# Mutating a minibinder against a VapC family toxin

Our target is a type II toxin-antitoxin system VapC family toxin from Candidatus Woesearchaeota.

Target sequence: MRYFFDTYALVEIAEGSLSYEKYLESDAVTLKDNLAELYYFLLKKYDDKTADFFLDKFSKIAVELPITFIAKAMIFKHNHTKTRFSYIDCLGYIYSLENKRIFLTGDRAFEGMENVELVR

Starting binder: SEEEFKKILENMSYDELKELYLKILEIAKKADKENDDKLKSLKSFVRIFRIIKEYMEIRKKEEKQ

Backbone model:
């Protein structure tokens, strides 16, 4: 199974969530934007040494967002204003659809959406 | 086992737990350099990190009293 790890998934993995353990053996990617959110979360909750460790570890699965996906993601955001998805949520979700990867998240805002595996 | 690990931690102070956490973090960094699998090795370390941090929080509250 091929996945995209959103920020929620990255945080749960870093915090040792048992429900996310099986995805560590999957073919997974994430965006540098998601890593920025992860780093800031870990910096605030723990310390810079913890944040540095996980940034370095997850950098091995970081991919670049093609420029052509920006427009698609922002059109998607524009058409879903009621859900108040962040810019980064939309970038990751559209990247996942375009690259045939399952969007892995625990954010209930994505419940019922196509191509989403919701894990809490 | 996780239960055996928790028994070891039960008598450690906050400072001892913090030192252990940092040592295991360094071990995990070294294991990562020797590992050709992207995230596989992370599984056991995140479990250990979670448990130590839980005990650190317990000790922090106790030592504030």
């Amino acid at each position: 199974m091929r996945y995209f790890f959103d920020t929620y998934a990255l945080v749960e993995i870093a915090e040792g969530s048992l429900s996310y353990e099986k995805y560590l053996e999957s073919d997974a990617v994430t965006l540098k934007d998601n890593l920025a959110e992860l780093y800031y979360f870990l910096l605030k909750k723990y310390d810079d040494k913890t944040a540095d460790f996980f940034l370095d570890k997850f950098s091995k699965i970081a991919v670049e967002l093609p420029i052509t996906f920006i427009a698609k993601a922002m059109i998607f955001k524009h058409n879903h204003t009621k859900t108040r998805f962040s810019y980064i949520d939309c970038l990751g979700y559209i990247y996942s659809l375009e690259n045939k990867r399952i969007f892995l998240t625990g954010d209930r805002a994505f419940e019922g959406m196509e191509n989403v595996e919701l894990v809490r | 086992s996780e239960e055996e690990f928790k028994k070891i931690l039960e008598n450690m102070s906050y400072d001892e737990l913090k030192e252990l956490y940092l040592k295991i973090l360094e071990i995990a960094k070294k294991a990562d350099k020797e590992n050709d699998d992207k995230l596989k090795s992370l599984k056991s370390f995140v479990r250990i990190f979670r448990i130590i941090k839980e005990y650190m929080e317990i000790r922090k509250k106790e030592e504030k009293q």

Every structure here is computed, and every verdict on binding comes from those predictions rather than from experiment.

## K18R + L25F + K53Q

Our first mutant comes out behind the starting binder in the prediction. On binder helix 2, R18 gains a salt bridge to target D47, while F25 keeps target F53 and trades K49 for T50. On helix 3, Q53 meets target Y46 just as the lysine did. These contacts don't explain the setback, and the starting binder remains our template, the best design so far.

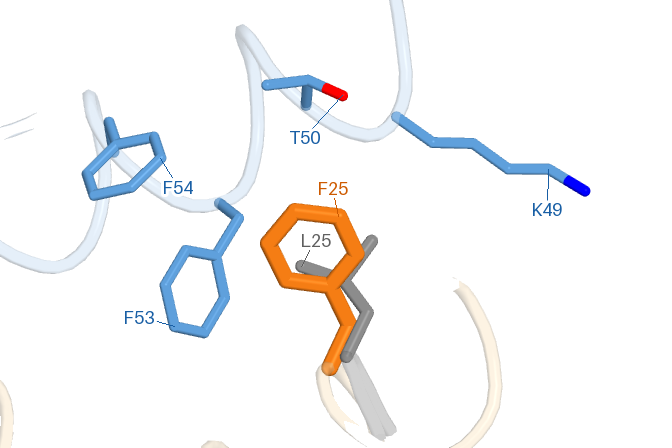
Binder mutation L25F beside target K49, T50, F53 and F54, with the old side chain gray, the new one orange and target residues blue. The close-ups each come from a single predicted structure, whose polar contacts are dashed; the discussion ignores those that don't recur across predictions.

## Y21Q + K43R + F49Y

This mutant is a far poorer predicted binder, and the model cannot place it reliably. In the template, Y21 on helix 2 hydrogen-bonds to target T50. On helix 3, K43 lies against target E21 and L24, and F49 against target F53 and F54. A shorter glutamine might miss its partner, but we cannot tell which mutation matters.

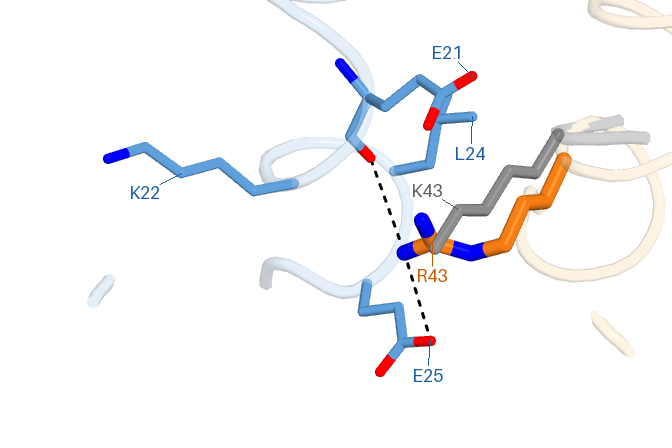
Binder mutation K43R near target E21, K22, L24 and E25.

## L42N + K53Q

Again the model finds binding much less likely, and it offers no trustworthy complex. The template's L42, on helix 3, nestles among target F53, F54, K57 and F58. A polar asparagine is plausibly a bad match for such oily surroundings, though K53Q, facing target Y46, may contribute too.

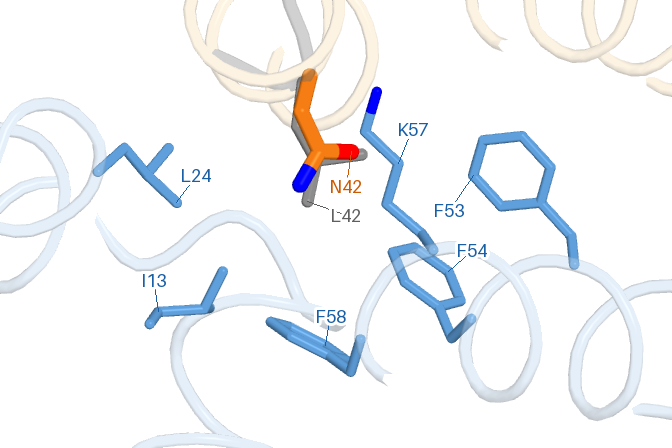
Binder mutation L42N, laid onto the template's pose, among target I13, L24, F53, F54, K57 and F58.

## N11K + K43F

The prediction puts this pair far behind. Binder position 11, on helix 1, stays clear of the target, and F43 touches the same target E21 and L24 as the lysine. The shift is nearby: binder R47 loses its salt bridge to target E21 and meets L18 instead, while binder R50 picks up target E15.

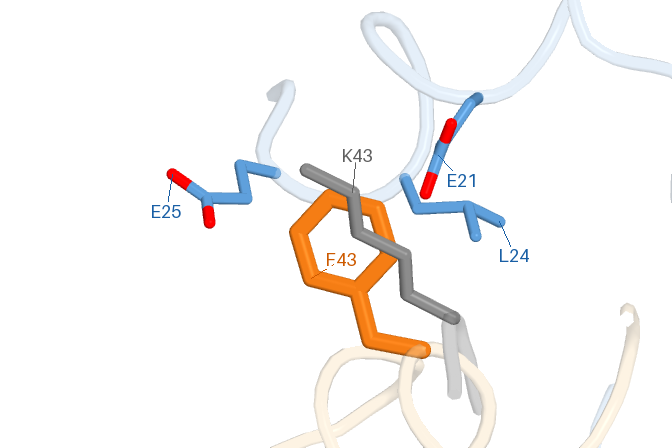
Binder mutation K43F with target E21, L24 and E25.

## K43F

By itself, K43F also makes a much poorer predicted binder, so the previous drop does not require N11K. The ring finds no partners beyond target E21 and L24, and binder R47 no longer rests against E21. In this setting, we may be giving up a positive charge beside a glutamate for little in return.

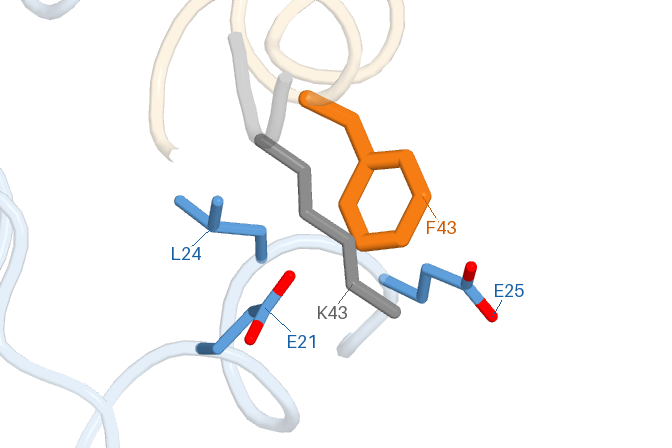
The single binder mutation K43F beside target E21, L24 and E25.

## L22F + K43M

This mutant is less likely to bind, by the model. On helix 2, L22 only grazes target K49, whereas F22 leans on target D47. M43 keeps target L24 but exchanges E21 for E25, and binder L42 loses target F54. Both new side chains are hydrophobic and land beside acids, which may be a poor trade.

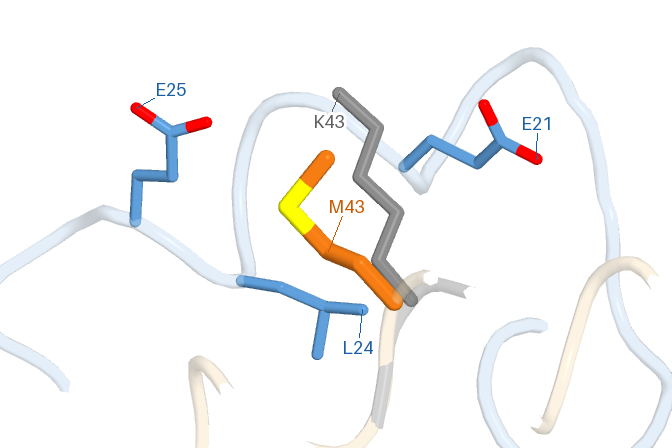
Binder mutation K43M alongside target E21, L24 and E25.

## F5L + Y21K + V46N

These three leave the design far behind in the prediction, with no dependable placement. In the template, F5 on helix 1 makes no lasting contact, Y21 bonds to target T50, and V46 on helix 3 touches target G16 and F54. Putting a polar amide against that phenylalanine could be costly, as could losing the tyrosine.

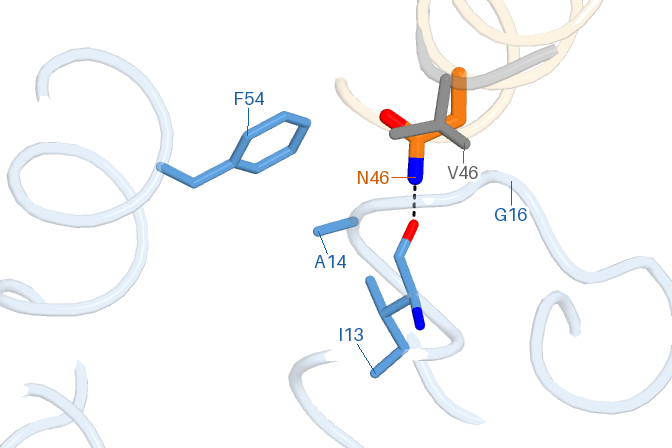
Binder mutation V46N near target I13, A14, G16 and F54.

## V46F

With a ring at binder position 46, the model considers binding far less likely. F46 reaches target I13, G16, S17, E21 and L24, but gives up the valine's contact with F54. Over on helix 2, binder Y21 loses its bond to target T50, and L25 loses target K49. Here the extra bulk seems to unsettle the rest of the interface.

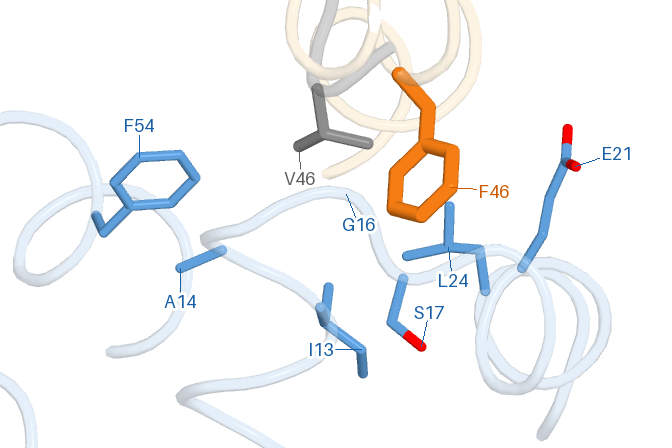
Binder mutation V46F amid target I13, A14, G16, S17, E21, L24 and F54.

## Y21A + V46F

This is another much poorer predicted binder, and its position on the target is uncertain. Alanine cannot make the tyrosine's hydrogen bond to target T50. Since V46F already does badly alone, we learn only that trimming binder position 21 does not rescue it.

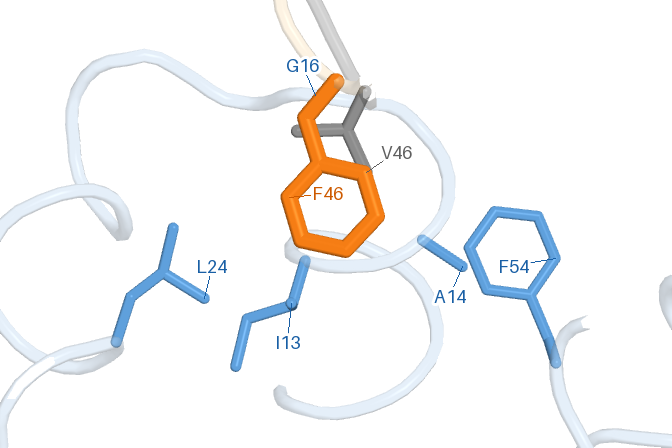
Binder mutation V46F with target I13, A14, G16, L24 and F54.

## K43F + V46F + K53W

This mutant comes out ahead in the prediction and becomes the new template. Look at how the rings share the surface along helix 3. F43 keeps target E21 and L24 and adds G16 and L18. F46 now sits against target I13, A14, F53 and F54. W53 retains the lysine's partner, target Y46, adds D47 and hydrogen-bonds to the backbone of K45.

Binder R47 also gains target G16 and L18, and R50 bonds to the backbone of target E15. In exchange, binder K38 and L39 release target I61, and L42 releases target F53.

Remember that each phenylalanine is a large predicted setback alone. Perhaps F43 fills the space F46 otherwise strays into, or the tryptophan anchors the helix so that both fit. No mutant separates these possibilities, so the credit goes to the combination.

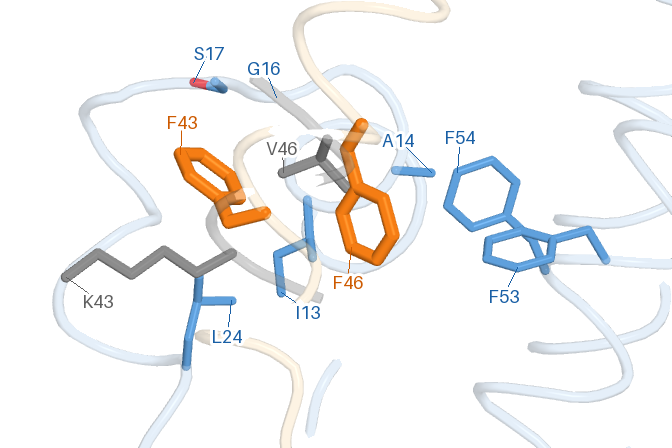
Binder mutations V46F and K43F with target I13, A14, G16, S17, L24, F53 and F54.

## K18I + K38Y + W53I

Against the new template, this mutant falls far behind in the prediction, and the model settles on no convincing complex. Binder K18 only brushes target D47, as does K38, in a loop, with target K57. W53 has more to lose, since isoleucine lacks both its broad ring and the NH that can bond to target K45. That makes W53I a plausible but unproven cause.

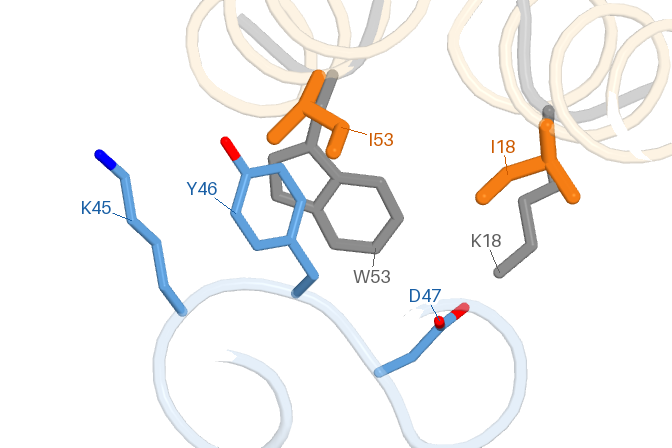
Binder mutations W53I and K18I, laid onto the template's pose, near target K45, Y46 and D47.

## F49H

Histidine gives a better predicted binder, and we carry it forward. Where F49 lies against target F53 and F54, H49 keeps F54, adds Y46 and hydrogen-bonds to the backbone of A14. Nearby, binder F45 picks up target F53 and F54, while F46 loses target A14 and F53. The site appears to suit a ring that can also satisfy a backbone polar group.

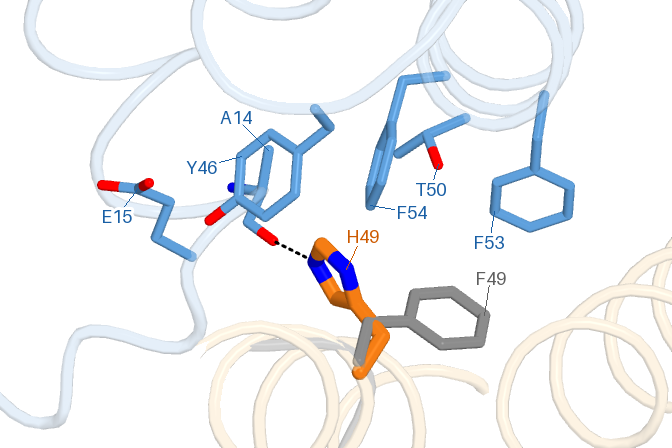
Binder mutation F49H among target A14, E15, Y46, T50, F53 and F54.

## K29N + D37G

The model rates this pair more likely to bind, so it takes over as template. On helix 2, N29 keeps the lysine's contact with target F53 and adds a hydrogen bond to K57. In the binder's loop, D37's backbone bond to target K57 disappears, and G37 merely skims K60.

Binder F43 gains target S17 and F46 regains target F53, while L25 loses target K49 and F45 loses both target phenylalanines. Swapping a positive charge for a hydrogen-bond acceptor near K57 makes chemical sense, but the glycine may matter as well.

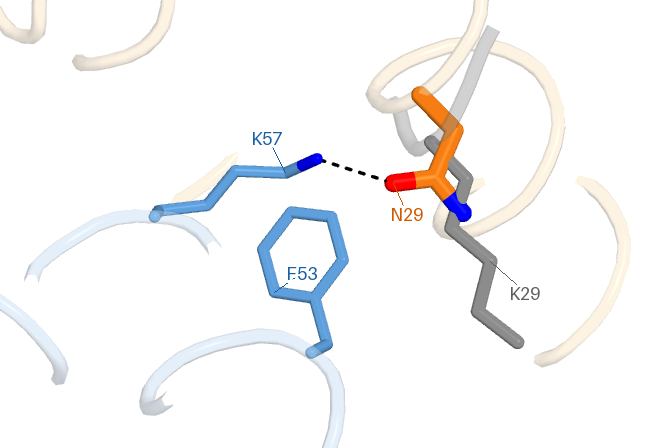
Binder mutation K29N beside target F53 and K57.

## L22D

The prediction is essentially level, and we keep the template. Unlike the leucine, D22 forms a salt bridge with target K49, but it also sits near the like charge of target D47. Binder K18 pairs with that aspartate, while W53 loses it along with the bond to target K45. Gains and losses may simply cancel.

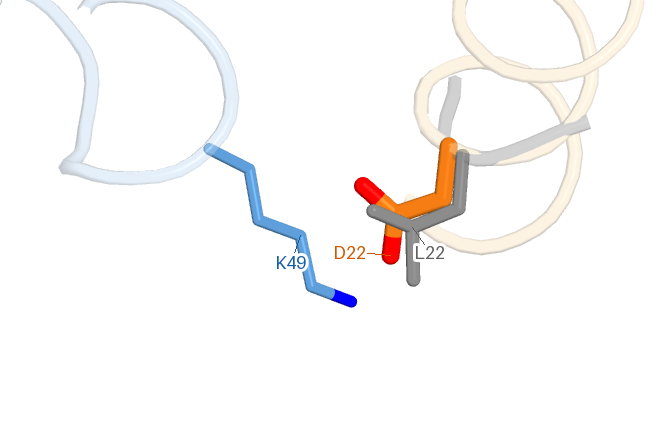
Binder mutation L22D next to target K49.

## A28G + E63M

This mutant is neither a better nor a poorer predicted binder, so the template stands. On helix 2, A28 rests against target F53, whereas G28 hardly reaches F53 or K57. Position 63, late in helix 3, stays off the target. Binder L25 regains target K49, and W53 loses its bond to target K45. The alanine's methyl group seems dispensable here.

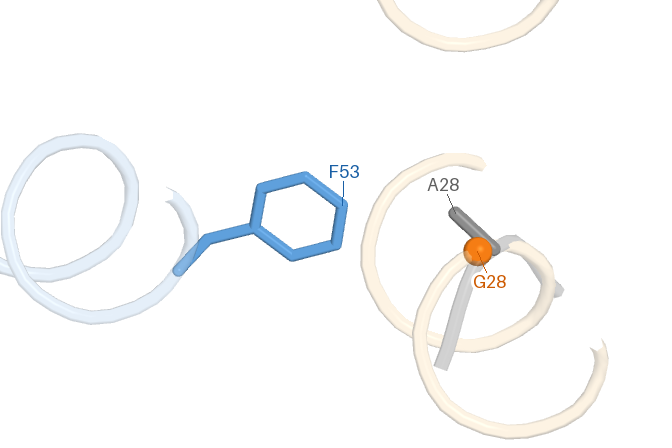
Binder mutation A28G next to target F53.

## L22D + E26D

By the model, this pair is about as likely to bind as the template, which we retain. Both aspartates on helix 2 engage target K49: D22 through a backbone hydrogen bond, and D26 through a salt bridge that E26 does not make. Binder Y21 gains a bond to target D47, but H49 loses target A14 and Y46 as it picks up T50. The new polar contacts bring no net advantage.

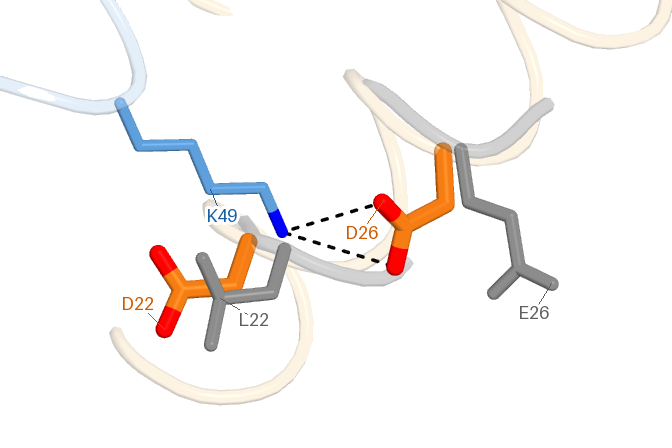
Binder mutations L22D and E26D near target K49.

## E26D

Alone, E26D comes out even in the prediction, and the template is unchanged. Neither acid holds a lasting contact with the target, so the salt bridge we just saw apparently depends on L22D.

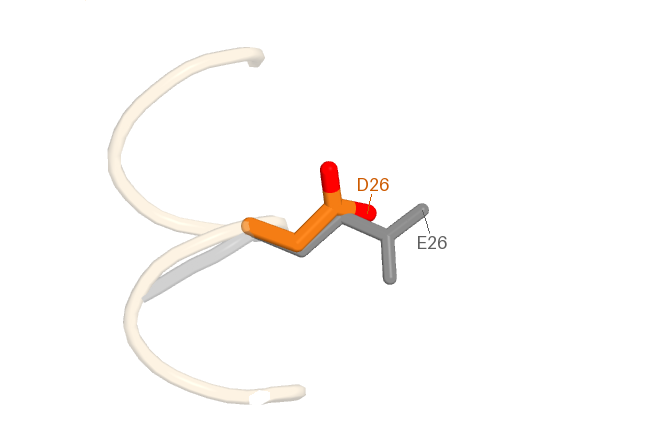
Binder mutation E26D, with no target residue close enough to be drawn.

## What this target wants from a binder

The best design overall carries K29N + D37G + K43F + V46F + F49H + K53W. It is a far better predicted binder than the starting design, with a confidently modelled interface.

Final binder: SEEEFKKILENMSYDELKELYLKILEIANKADKENDGKLKSLFSFFRIHRIIWEYMEIRKKEEKQ

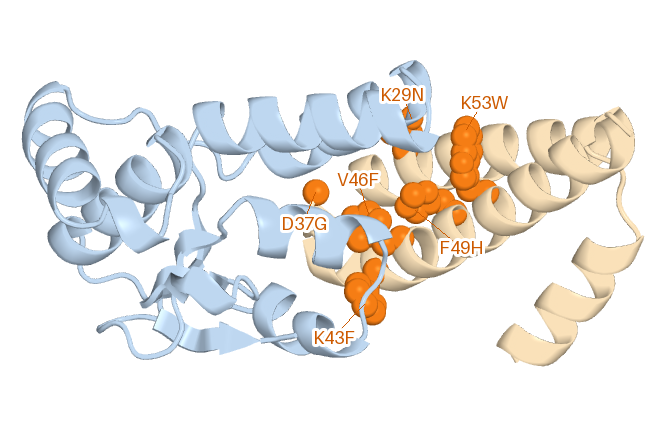
The whole final complex, with the target pale blue, the binder pale orange and side chains that differ from the start as orange spheres.

The predictions favor a row of aromatic side chains on binder helix 3, with F43, F46 and W53 introduced together. F43 covers target G16, S17, L18, E21 and L24, F46 meets target I13, F53 and F54, and W53 lies against target Y46. They also favor groups that bond to the target's backbone: binder R47 to G16, H49 to A14, R50 to E15 and W53 to K45.

The favored design keeps hydrophobic L39 and L42 against target K57, with L39 also reaching L24 and F58, and binder K40 pairs with target E25. On helix 2, L25 and A28 flank target F53, Y21 bonds to target T50, and neutral N29 and acidic D32 engage target K57, with D32 also reaching K60.

The predictions disfavor adding either phenylalanine alone to the starting binder. They also suggest caution over asparagine at binder positions 42 and 46 and over replacing Y21 or W53, although that evidence comes only from combined mutations. Aspartates near target K49 bring no predicted gain. What the model favors is a set of side chains that fit this surface together.